# An antibody Fv against the helical face of a DUF86 protein

The binder covered a mostly helical surface on a DUF86 domain-containing protein from the TACK group. The site combined a patch of leucines and isoleucines, a short acidic loop and a border of charged side chains. All structures and outcomes described here were computed, and none was measured.

Target sequence: MPSPGLVGRISRFKVAISRLKSIRSMGRERYFSDPFVMDSTERNFQVAIEAVLDVGSFIVARKGGPVPSKYREIGPLLVDMGVLDRADGEIVSSLAGLRNILVHSYSEVDHEILLSLLDRVEELEHVMSEMLGYMERERIDP

Starting Fv: VH: QVQLQQPGSELVRPGASVKLSCKASGYTFTTYYMHWVKQRPGQGLEWIGNILPRKGKTNYNEKFKRKATLTVDTSSNTAYMELSSLTSEDSAVYFCTVGNFKYWGQGTSVTVSS VL: DVVMTQTPLSLPVSLGDQASISCRSSQSFSERSFITFIHWYLQKPGQSPKLLIYKISERASGVPDRFSGSGSGTDFTLKISRVEAEDLGVYFCSQRLINRLTFGGGTKLEIK

Backbone model:
Amino acid sequence: MPSPGLVGRISRFKVAISRLKSIRSMGRERYFSDPFVMDSTERNFQVAIEAVLDVGSFIVARKGGPVPSKYREIGPLLVDMGVLDRADGEIVSSLAGLRNILVHSYSEVDHEILLSLLDRVEELEHVMSEMLGYMERERIDP
Amino acid sequence: QVQLQQPGSELVRPGASVKLSCKASGYTFTTYYMHWVKQRPGQGLEWIGNILPRKGKTNYNEKFKRKATLTVDTSSNTAYMELSSLTSEDSAVYFCTVGNFKYWGQGTSVTVSS
Amino acid sequence: DVVMTQTPLSLPVSLGDQASISCRSSQSFSERSFITFIHWYLQKPGQSPKLLIYKISERASGVPDRFSGSGSGTDFTLKISRVEAEDLGVYFCSQRLINRLTFGGGTKLEIK
């Protein structure tokens, strides 16, 4: 099957998730002792989230949905199309919000909260898995 | 046990500045954000901003960006907030808090009077 | 940018009554949000605020089970099943964002 860039998006997602899980295992003291760890956490969340949003946007386009003008529109569109349930669509919308903060607020992120979000990395994996499963079942890349 | 000690009151003149202190004990000072909150008499709570002591990293509520300056002295485990160009609207109780707003100081009452 | 609106501003009660305090957000929130958390605090006269409920419905350590929180979307509620004298004071809801915090205007719980 041709793979015009989707494999690259999924690959970057998997690498980012692996890095976030490694950071999670370092513990609080190491996290706050090393500014490279904090910066890596911000970057890898951004990469993982953008991959989720890019796959979601791809599905919306292939099903003939409206072109989203903002990342926060992707979650609701995926719910309306039956790709995700409401809870997972809300996760996608929330991740779009987090990505916007990471991009626009740079060093203003409260790392107490970002550190706690490492315990929720599996929710990103779940949403990605649901979207990829939908694409396979619907043969969106014929 | 976590304790945050603040002076009880400060009396200051309009147009002056004041530097409020918050001395922390009972936890690792350098790795927790310290937050500052304002409360005018009979009114609600306003978040001013926070600081991560290890790096001096700050976040400010836009409303307070030109009013408040947050700093720390890690050798004494003390956080500071400097309020500048004081007016009567700055008369309030100012709290420091850590642990995601679980532990609070007793507050410093600032009175700006002519 | 998010505004938290509390109602009522004052809630007179008799001891033993059930009390209900509302907090409305100008933007919709999900319980599973990565960026927004809803908390409740009590401030007794002359004291600092005390965390009662975090993440909409979770009681903080040492908080009696007569306090409960609920809500979704834009509407959140704190309930006290049987008001006791020690429950009197001002209740605040808050929205904790990953990079800032916003409080509601407060609700004073007081004796009729």
């Amino acid at each position: 099957m041709p793979s015009p860039g989707l494999v690259g998006r999924i690959s970057r997602f998997k690498v980012a998730i692996s890095r976030l899980k490694s950071i999670r295992s370092m513990g609080r003291e190491r996290y706050f002792s090393d500014p490279f760890v904090m910066d890596s956490t911000e970057r890898n969340f951004q990469v993982a989230i953008e991959a989720v949003l890019d796959v979601g946007s791809f599905i919306v386009a292939r099903k003939g949905g409206p072109v989203p003008s903002k990342y926060r529109e992707i979650g609701p569109l995926l719910v309306d199309m039956g790709v995700l349930d409401r809870a997972d669509g809300e996760i996608v919308s929330s991740l779009a919000g987090l990505r916007n903060i990471l991009v626009h607020s740079y060093s203003e992120v409260d790392h107490e909260i970002l550190l706690s979000l490492l315990d929720r990395v599996e929710e990103l994996e779940h949403v990605m898995s649901e979207m990829l499963g939908y694409m396979e079942r619907e043969r969106i890349d014929p | 046990q976590v304790q945050l000690q603040q002076p009880g009151s400060e009396l200051v003149r309009p147009g002056a500045s004041v530097k409020l202190s918050c001395k922390a004990s009972g936890y690792t000072f350098t790795t927790y954000y310290m937050h500052w909150v304002k409360q005018r008499p009979g009114q609600g709570l306003e978040w001013i901003g926070n600081i991560l002591p290890r790096k001096g990293k700050t976040n400010y509520n836009e409303k307070f960006k030109r009013k408040a300056t947050l700093t720390v002295d890690t050798s004494s485990n003390t956080a500071y907030m400097e309020l500048s160009s004081l007016t009567s609207e700055d008369s309030a109780v100012y709290f420091c808090t850590v642990g995601n707003f679980k532990y609070w100081g007793q507050g410093t009452s600032v009175t700006v009077s002519s | 940018d998010v505004v938290m609106t509390q109602t009522p501003l004052s809630l007179p009660v008799s001891l033993g009554d059930q009390a209900s305090i509302s907090c409305r957000s100008s933007q919709s929130f999900s319980e599973r949000s990565f960026i927004t958390f809803i908390h409740w605090y009590l401030q007794k006269p002359g004291q600092s605020p005390k965390l009662l409920i975090y993440k909409i419905s979770e009681r903080a350590s040492g908080v009696p089970d007569r306090f409960s929180g609920s809500g979704s979307g834009t509407d959140f509620t704190l309930k006290i099943s049987r008001v006791e004298a020690e429950d009197l004071g001002v209740y605040f809801c808050s929205q904790r964002l990953i990079n800032r915090l916003t409080f509601g205007g407060g609700t004073k719980l007081e004796i009729k």

Numbering is sequential along each chain and follows no antibody scheme. Binder residues are marked heavy or light. Each variant was built on the best design so far, called the reference, and compared with it.

## Light CDR1 and the hydrophobic patch

Heavy R54G with light S30K and S33H greatly reduced predicted binding. In the reference, heavy R54 hydrogen-bonded to the backbone of target F32, light S30 to target E90, and the light S33 backbone to target R120. The variant could not be placed reliably on the target, so no single lost contact could be blamed.

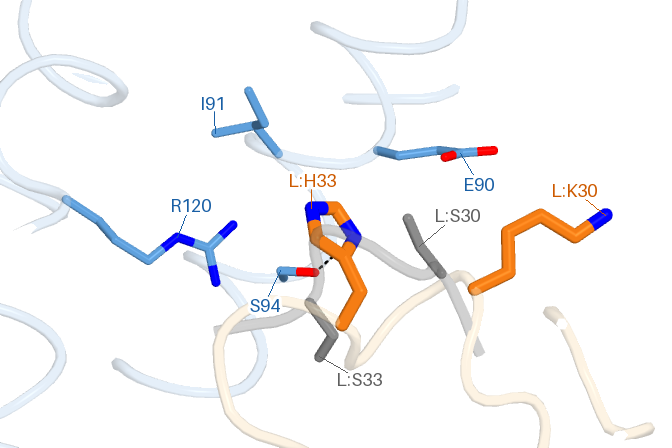
Light S33H and S30K near target E90, I91, S94 and R120, with old side chains gray, new ones orange and target residues blue. Only one of the repeated predictions is pictured each time, with dashes for its possible hydrogen bonds; some don't hold up in repeat predictions, and the text doesn't count them.

Light I35R was computed to be strongly unfavorable. The isoleucine had rested against target G97, L98 and I101. No dependable complex emerged with arginine, whose charge probably suited this nonpolar surface poorly.

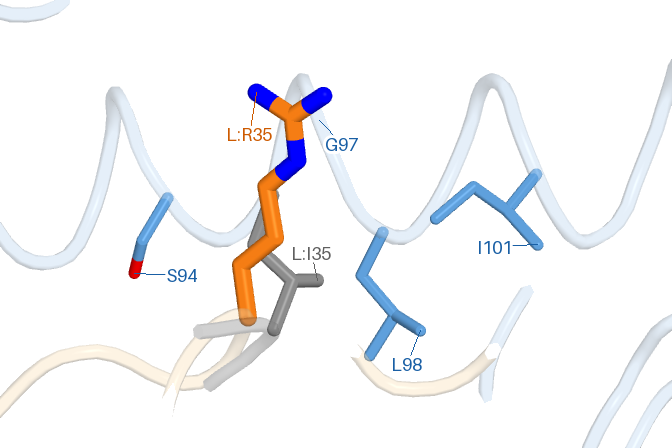
Light I35R beside target S94, G97, L98 and I101.

With light F34H, predicted affinity was far lower. The phenylalanine had nestled among target L95, L98, L117, R120, E123 and L124, its backbone hydrogen-bonded to target S94. The variant's binding mode was uncertain, but a smaller, more polar ring was plausibly a poor match for the leucines.

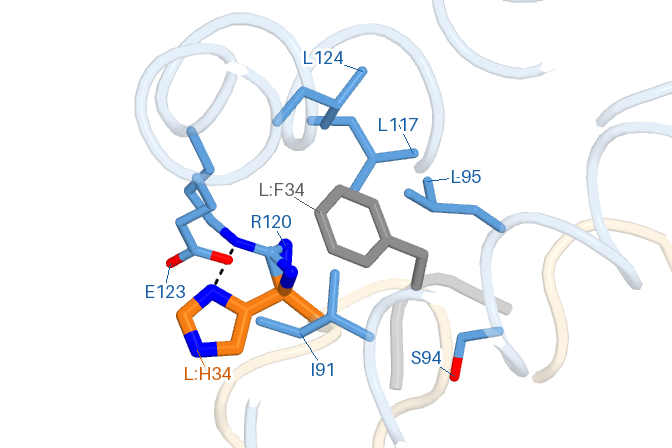
Light F34H with target L95, L117, R120 and L124.

Pairing light F34S with light I35Q made the modelled interaction much weaker. Both hydrophobic side chains that had met the patch became polar, and no convincing arrangement was found. Lost nonpolar packing was the likely cause, though the two changes could not be separated.

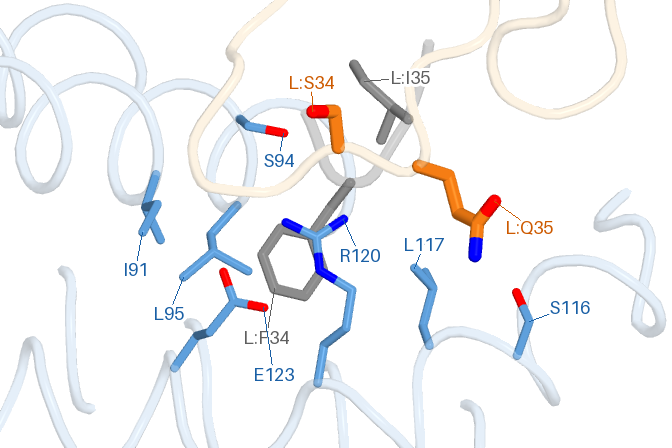
Light F34S and I35Q, overlaid on the reference pose, near target S94, L95, L117 and R120.

Light F34L was predicted to be highly deleterious. Leucine kept the backbone bond to target S94 and still touched target L95, L117 and R120, but no longer reached L98, E123 or L124. Light S30 and I35 also lost some packing. Hydrophobicity alone seemed insufficient here, and the starting design remained the reference.

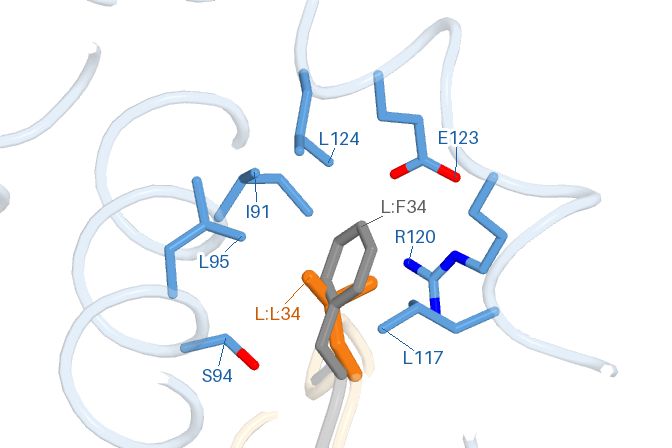
Light F34L with target L95, L117, E123 and L124.

## The heavy chain around target F32

Heavy L52N with heavy R54I improved predicted binding, and this variant became the reference. Heavy position 52 traded packing against target F32 for a hydrogen bond to target E108, which heavy Y33 now also engaged. Heavy position 54 gave up its bond to the target F32 backbone and lay against target S33, P35 and M38, the last two being natural partners for isoleucine. Either change may have outweighed the loss of a hydrogen bond from heavy Y32 to target R28.

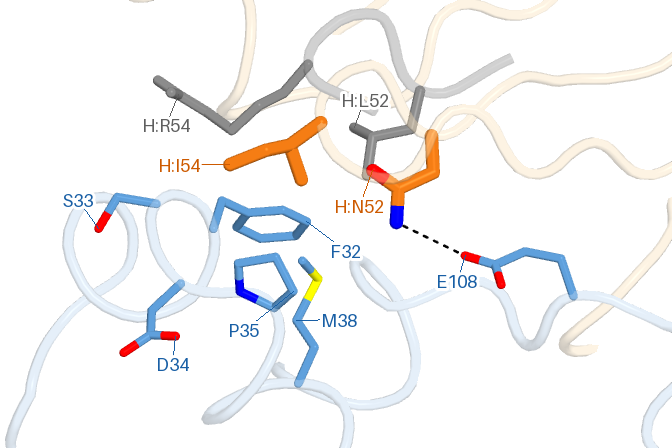
Heavy R54I and L52N near target F32, S33, P35, M38 and E108.

The combination of heavy T31L, Y32W and Y33T was predicted to be neutral and was not kept. Heavy L31 preserved the threonine's contacts, and heavy W32 added packing with target E112. Heavy T33 shed the tyrosine's network along the acidic loop, retaining only a backbone bond to target E112. New contacts elsewhere, including a salt bridge from heavy K55 to target E108, may have compensated.

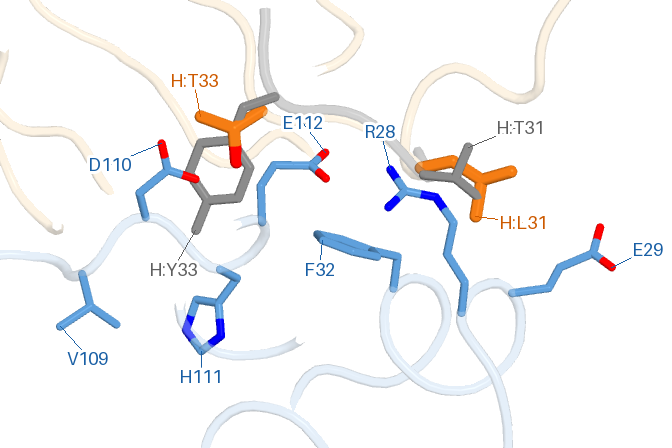
Heavy Y33T and T31L with target R28, E29, D110, H111 and E112.

Heavy Y32K and N100V left predicted binding essentially unchanged, so the reference stood. The lysine put a positive charge near target R28, where tyrosine had packed, while the valine only grazed target E112, which asparagine had contacted. Light R96 also lost its salt bridge to target E112. The contacts did not explain why these apparent losses were tolerated.

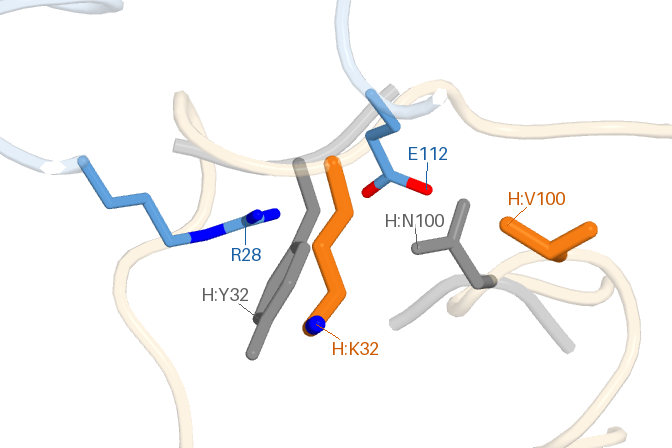
Heavy Y32K and N100V beside target R28 and E112.

## The leucine-lined pocket and its surroundings

Light F34W gave higher predicted affinity and was carried forward. Tryptophan retained the phenylalanine's packing and backbone bond, reached target F45 and hydrogen-bonded to target E123, although light I35 lost touch with target I101. The larger ring, with its NH donor, probably filled the pocket more completely, consistent with the results for the smaller histidine, serine and leucine.

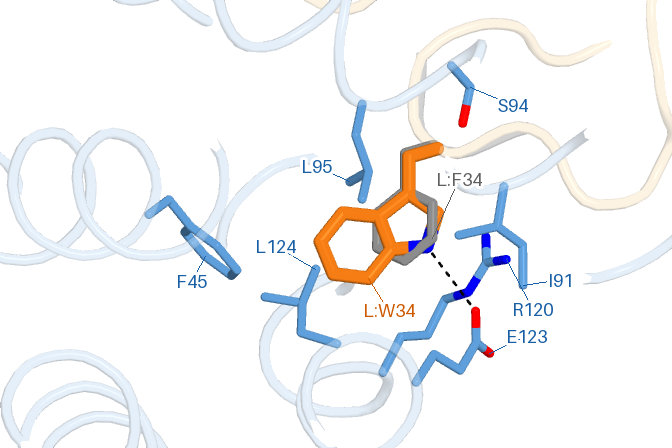
Light F34W with target F45, L95, R120, E123 and L124.

For heavy Y32L with light I98V, the modelled interaction was about as strong as before, and neither change was retained. Heavy L32 touched target E112 but no longer R28. Light V98 preserved the isoleucine's packing and its backbone bond to target D110, as might be expected of a similar branched side chain. It also picked up target L98, which light W34 released.

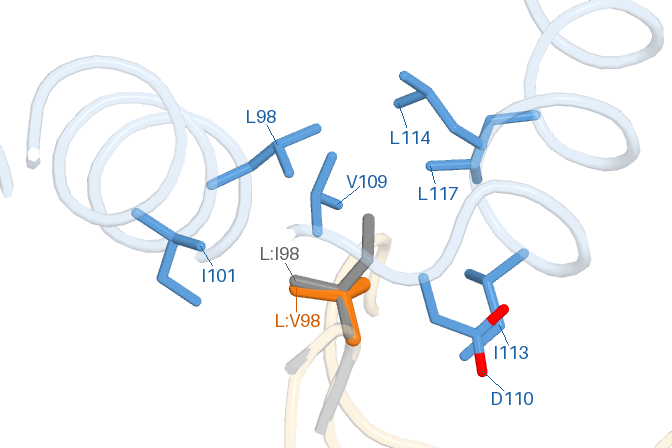
Light I98V among target L98, I101, V109, D110 and I113.

## The acidic loop and the charged border

Heavy Y33H with light S30H and S33Q was computed to be unfavorable and was set aside. Heavy H33 still met target D110 and H111 but lacked the tyrosine's bonds to target E108 and V109. Light H30 lost the hydrogen bond to target E90, and light R32 let go of target I91 and R120. New bonds from light Q33 to target R120 and heavy K55 to target E108 apparently did not make up the difference. Since an earlier variant had tolerated losing heavy Y33, the light changes may have contributed.

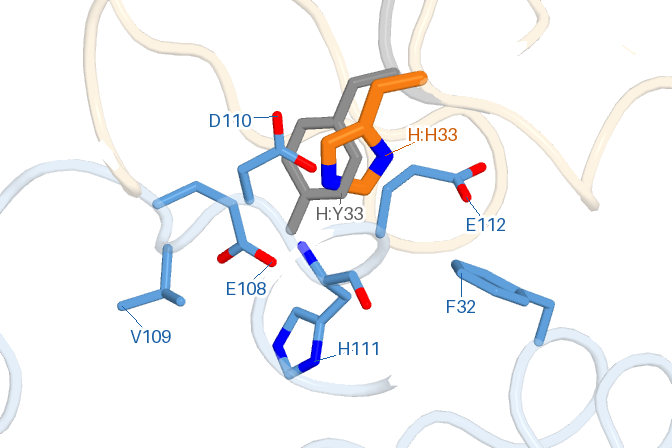
Heavy Y33H beside target E108, V109, D110 and H111.

Predicted affinity stayed about level with heavy N52E and light L97G, and the reference was kept. The glutamate had no stable partner, whereas asparagine had bonded to target E108, and heavy Y33 also lost that partner. Like charges may have repelled, but with no evident net cost. Light position 97 merely brushed target I113 before and after.

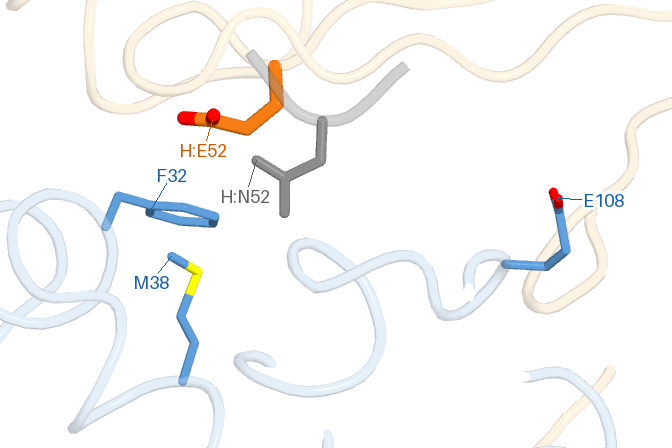
Heavy N52E near target F32, M38 and E108.

With heavy Y33Q and K55R, the modelled interaction got stronger, giving a new reference. Of the tyrosine's contacts, glutamine kept only packing against target D110. Heavy K55 had touched target M38 and formed a salt bridge with target D39. Arginine did both and also bridged to target E42 and E108. Its broad guanidinium group plausibly suited this acidic cluster, though neither change was tested alone.

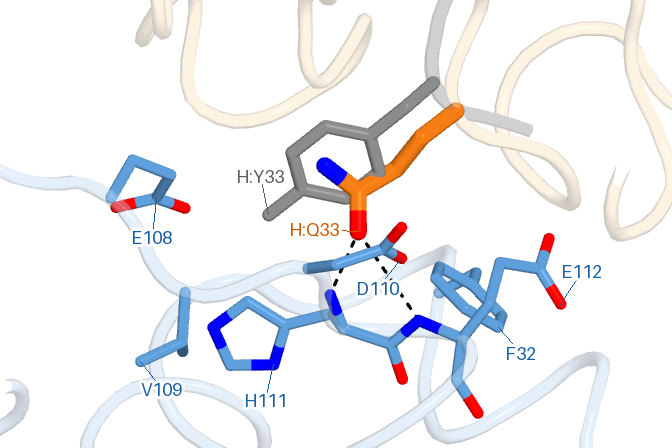
Heavy Y33Q beside target E108, V109, D110 and H111.

Heavy T31N with light T36S and L97F was predicted to be beneficial, and all were adopted. Heavy N31 kept a backbone bond to target R28 and exchanged packing against target F32 for a hydrogen bond to target E29. Light position 36 made no persistent contact in either form, and light position 97 still only skimmed target I113. The new hydrogen bond was the most visible explanation, but the light changes could have acted through loop shape.

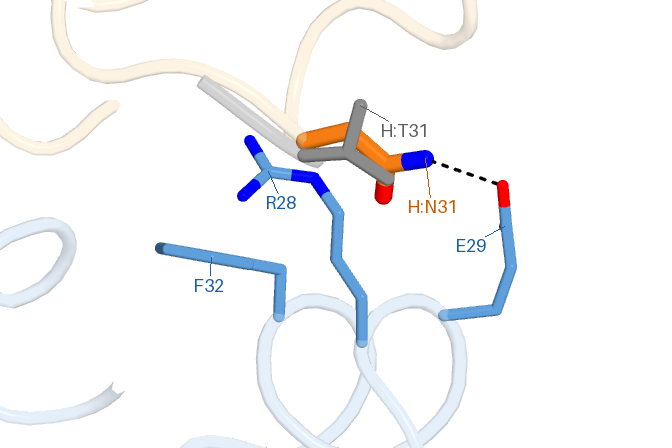
Heavy T31N with target R28, E29 and F32.

## The interface as a whole

The best design carried heavy T31N, Y33Q, L52N, R54I and K55R with light F34W, T36S and L97F. Its complex was modelled with confidence, and its predicted binding was greatly improved over the start.

Final Fv: VH: QVQLQQPGSELVRPGASVKLSCKASGYTFTNYQMHWVKQRPGQGLEWIGNINPIRGKTNYNEKFKRKATLTVDTSSNTAYMELSSLTSEDSAVYFCTVGNFKYWGQGTSVTVSS VL: DVVMTQTPLSLPVSLGDQASISCRSSQSFSERSWISFIHWYLQKPGQSPKLLIYKISERASGVPDRFSGSGSGTDFTLKISRVEAEDLGVYFCSQRFINRLTFGGGTKLEIK

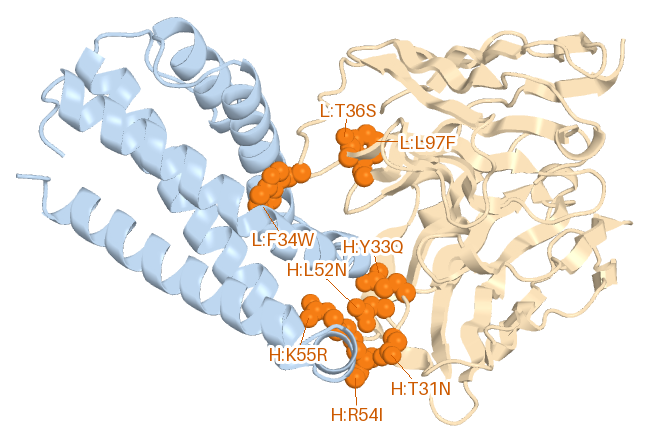
The whole final complex, with the target pale blue, the binder pale orange and side chains that differ from the start as orange spheres.

The predictions most clearly favored a large aromatic residue at light 34, preferably tryptophan, beside a nonpolar one such as isoleucine at light 35. In the final model, branched light I98 extended this hydrophobic contact, light R96 paired with target D110, and light S30 and S33 hydrogen-bonded along the border.

On the heavy chain, where the evidence came only from combined changes, the predictions favored arginine at 55 facing the acidic cluster, isoleucine at 54 against target P35 and M38, and asparagines at 31 and 52 next to target glutamates. Heavy 32 and 33 and light 97 appeared more permissive. The changes most clearly disfavored were a smaller side chain at light 34, even a hydrophobic one, and a charged arginine at light 35.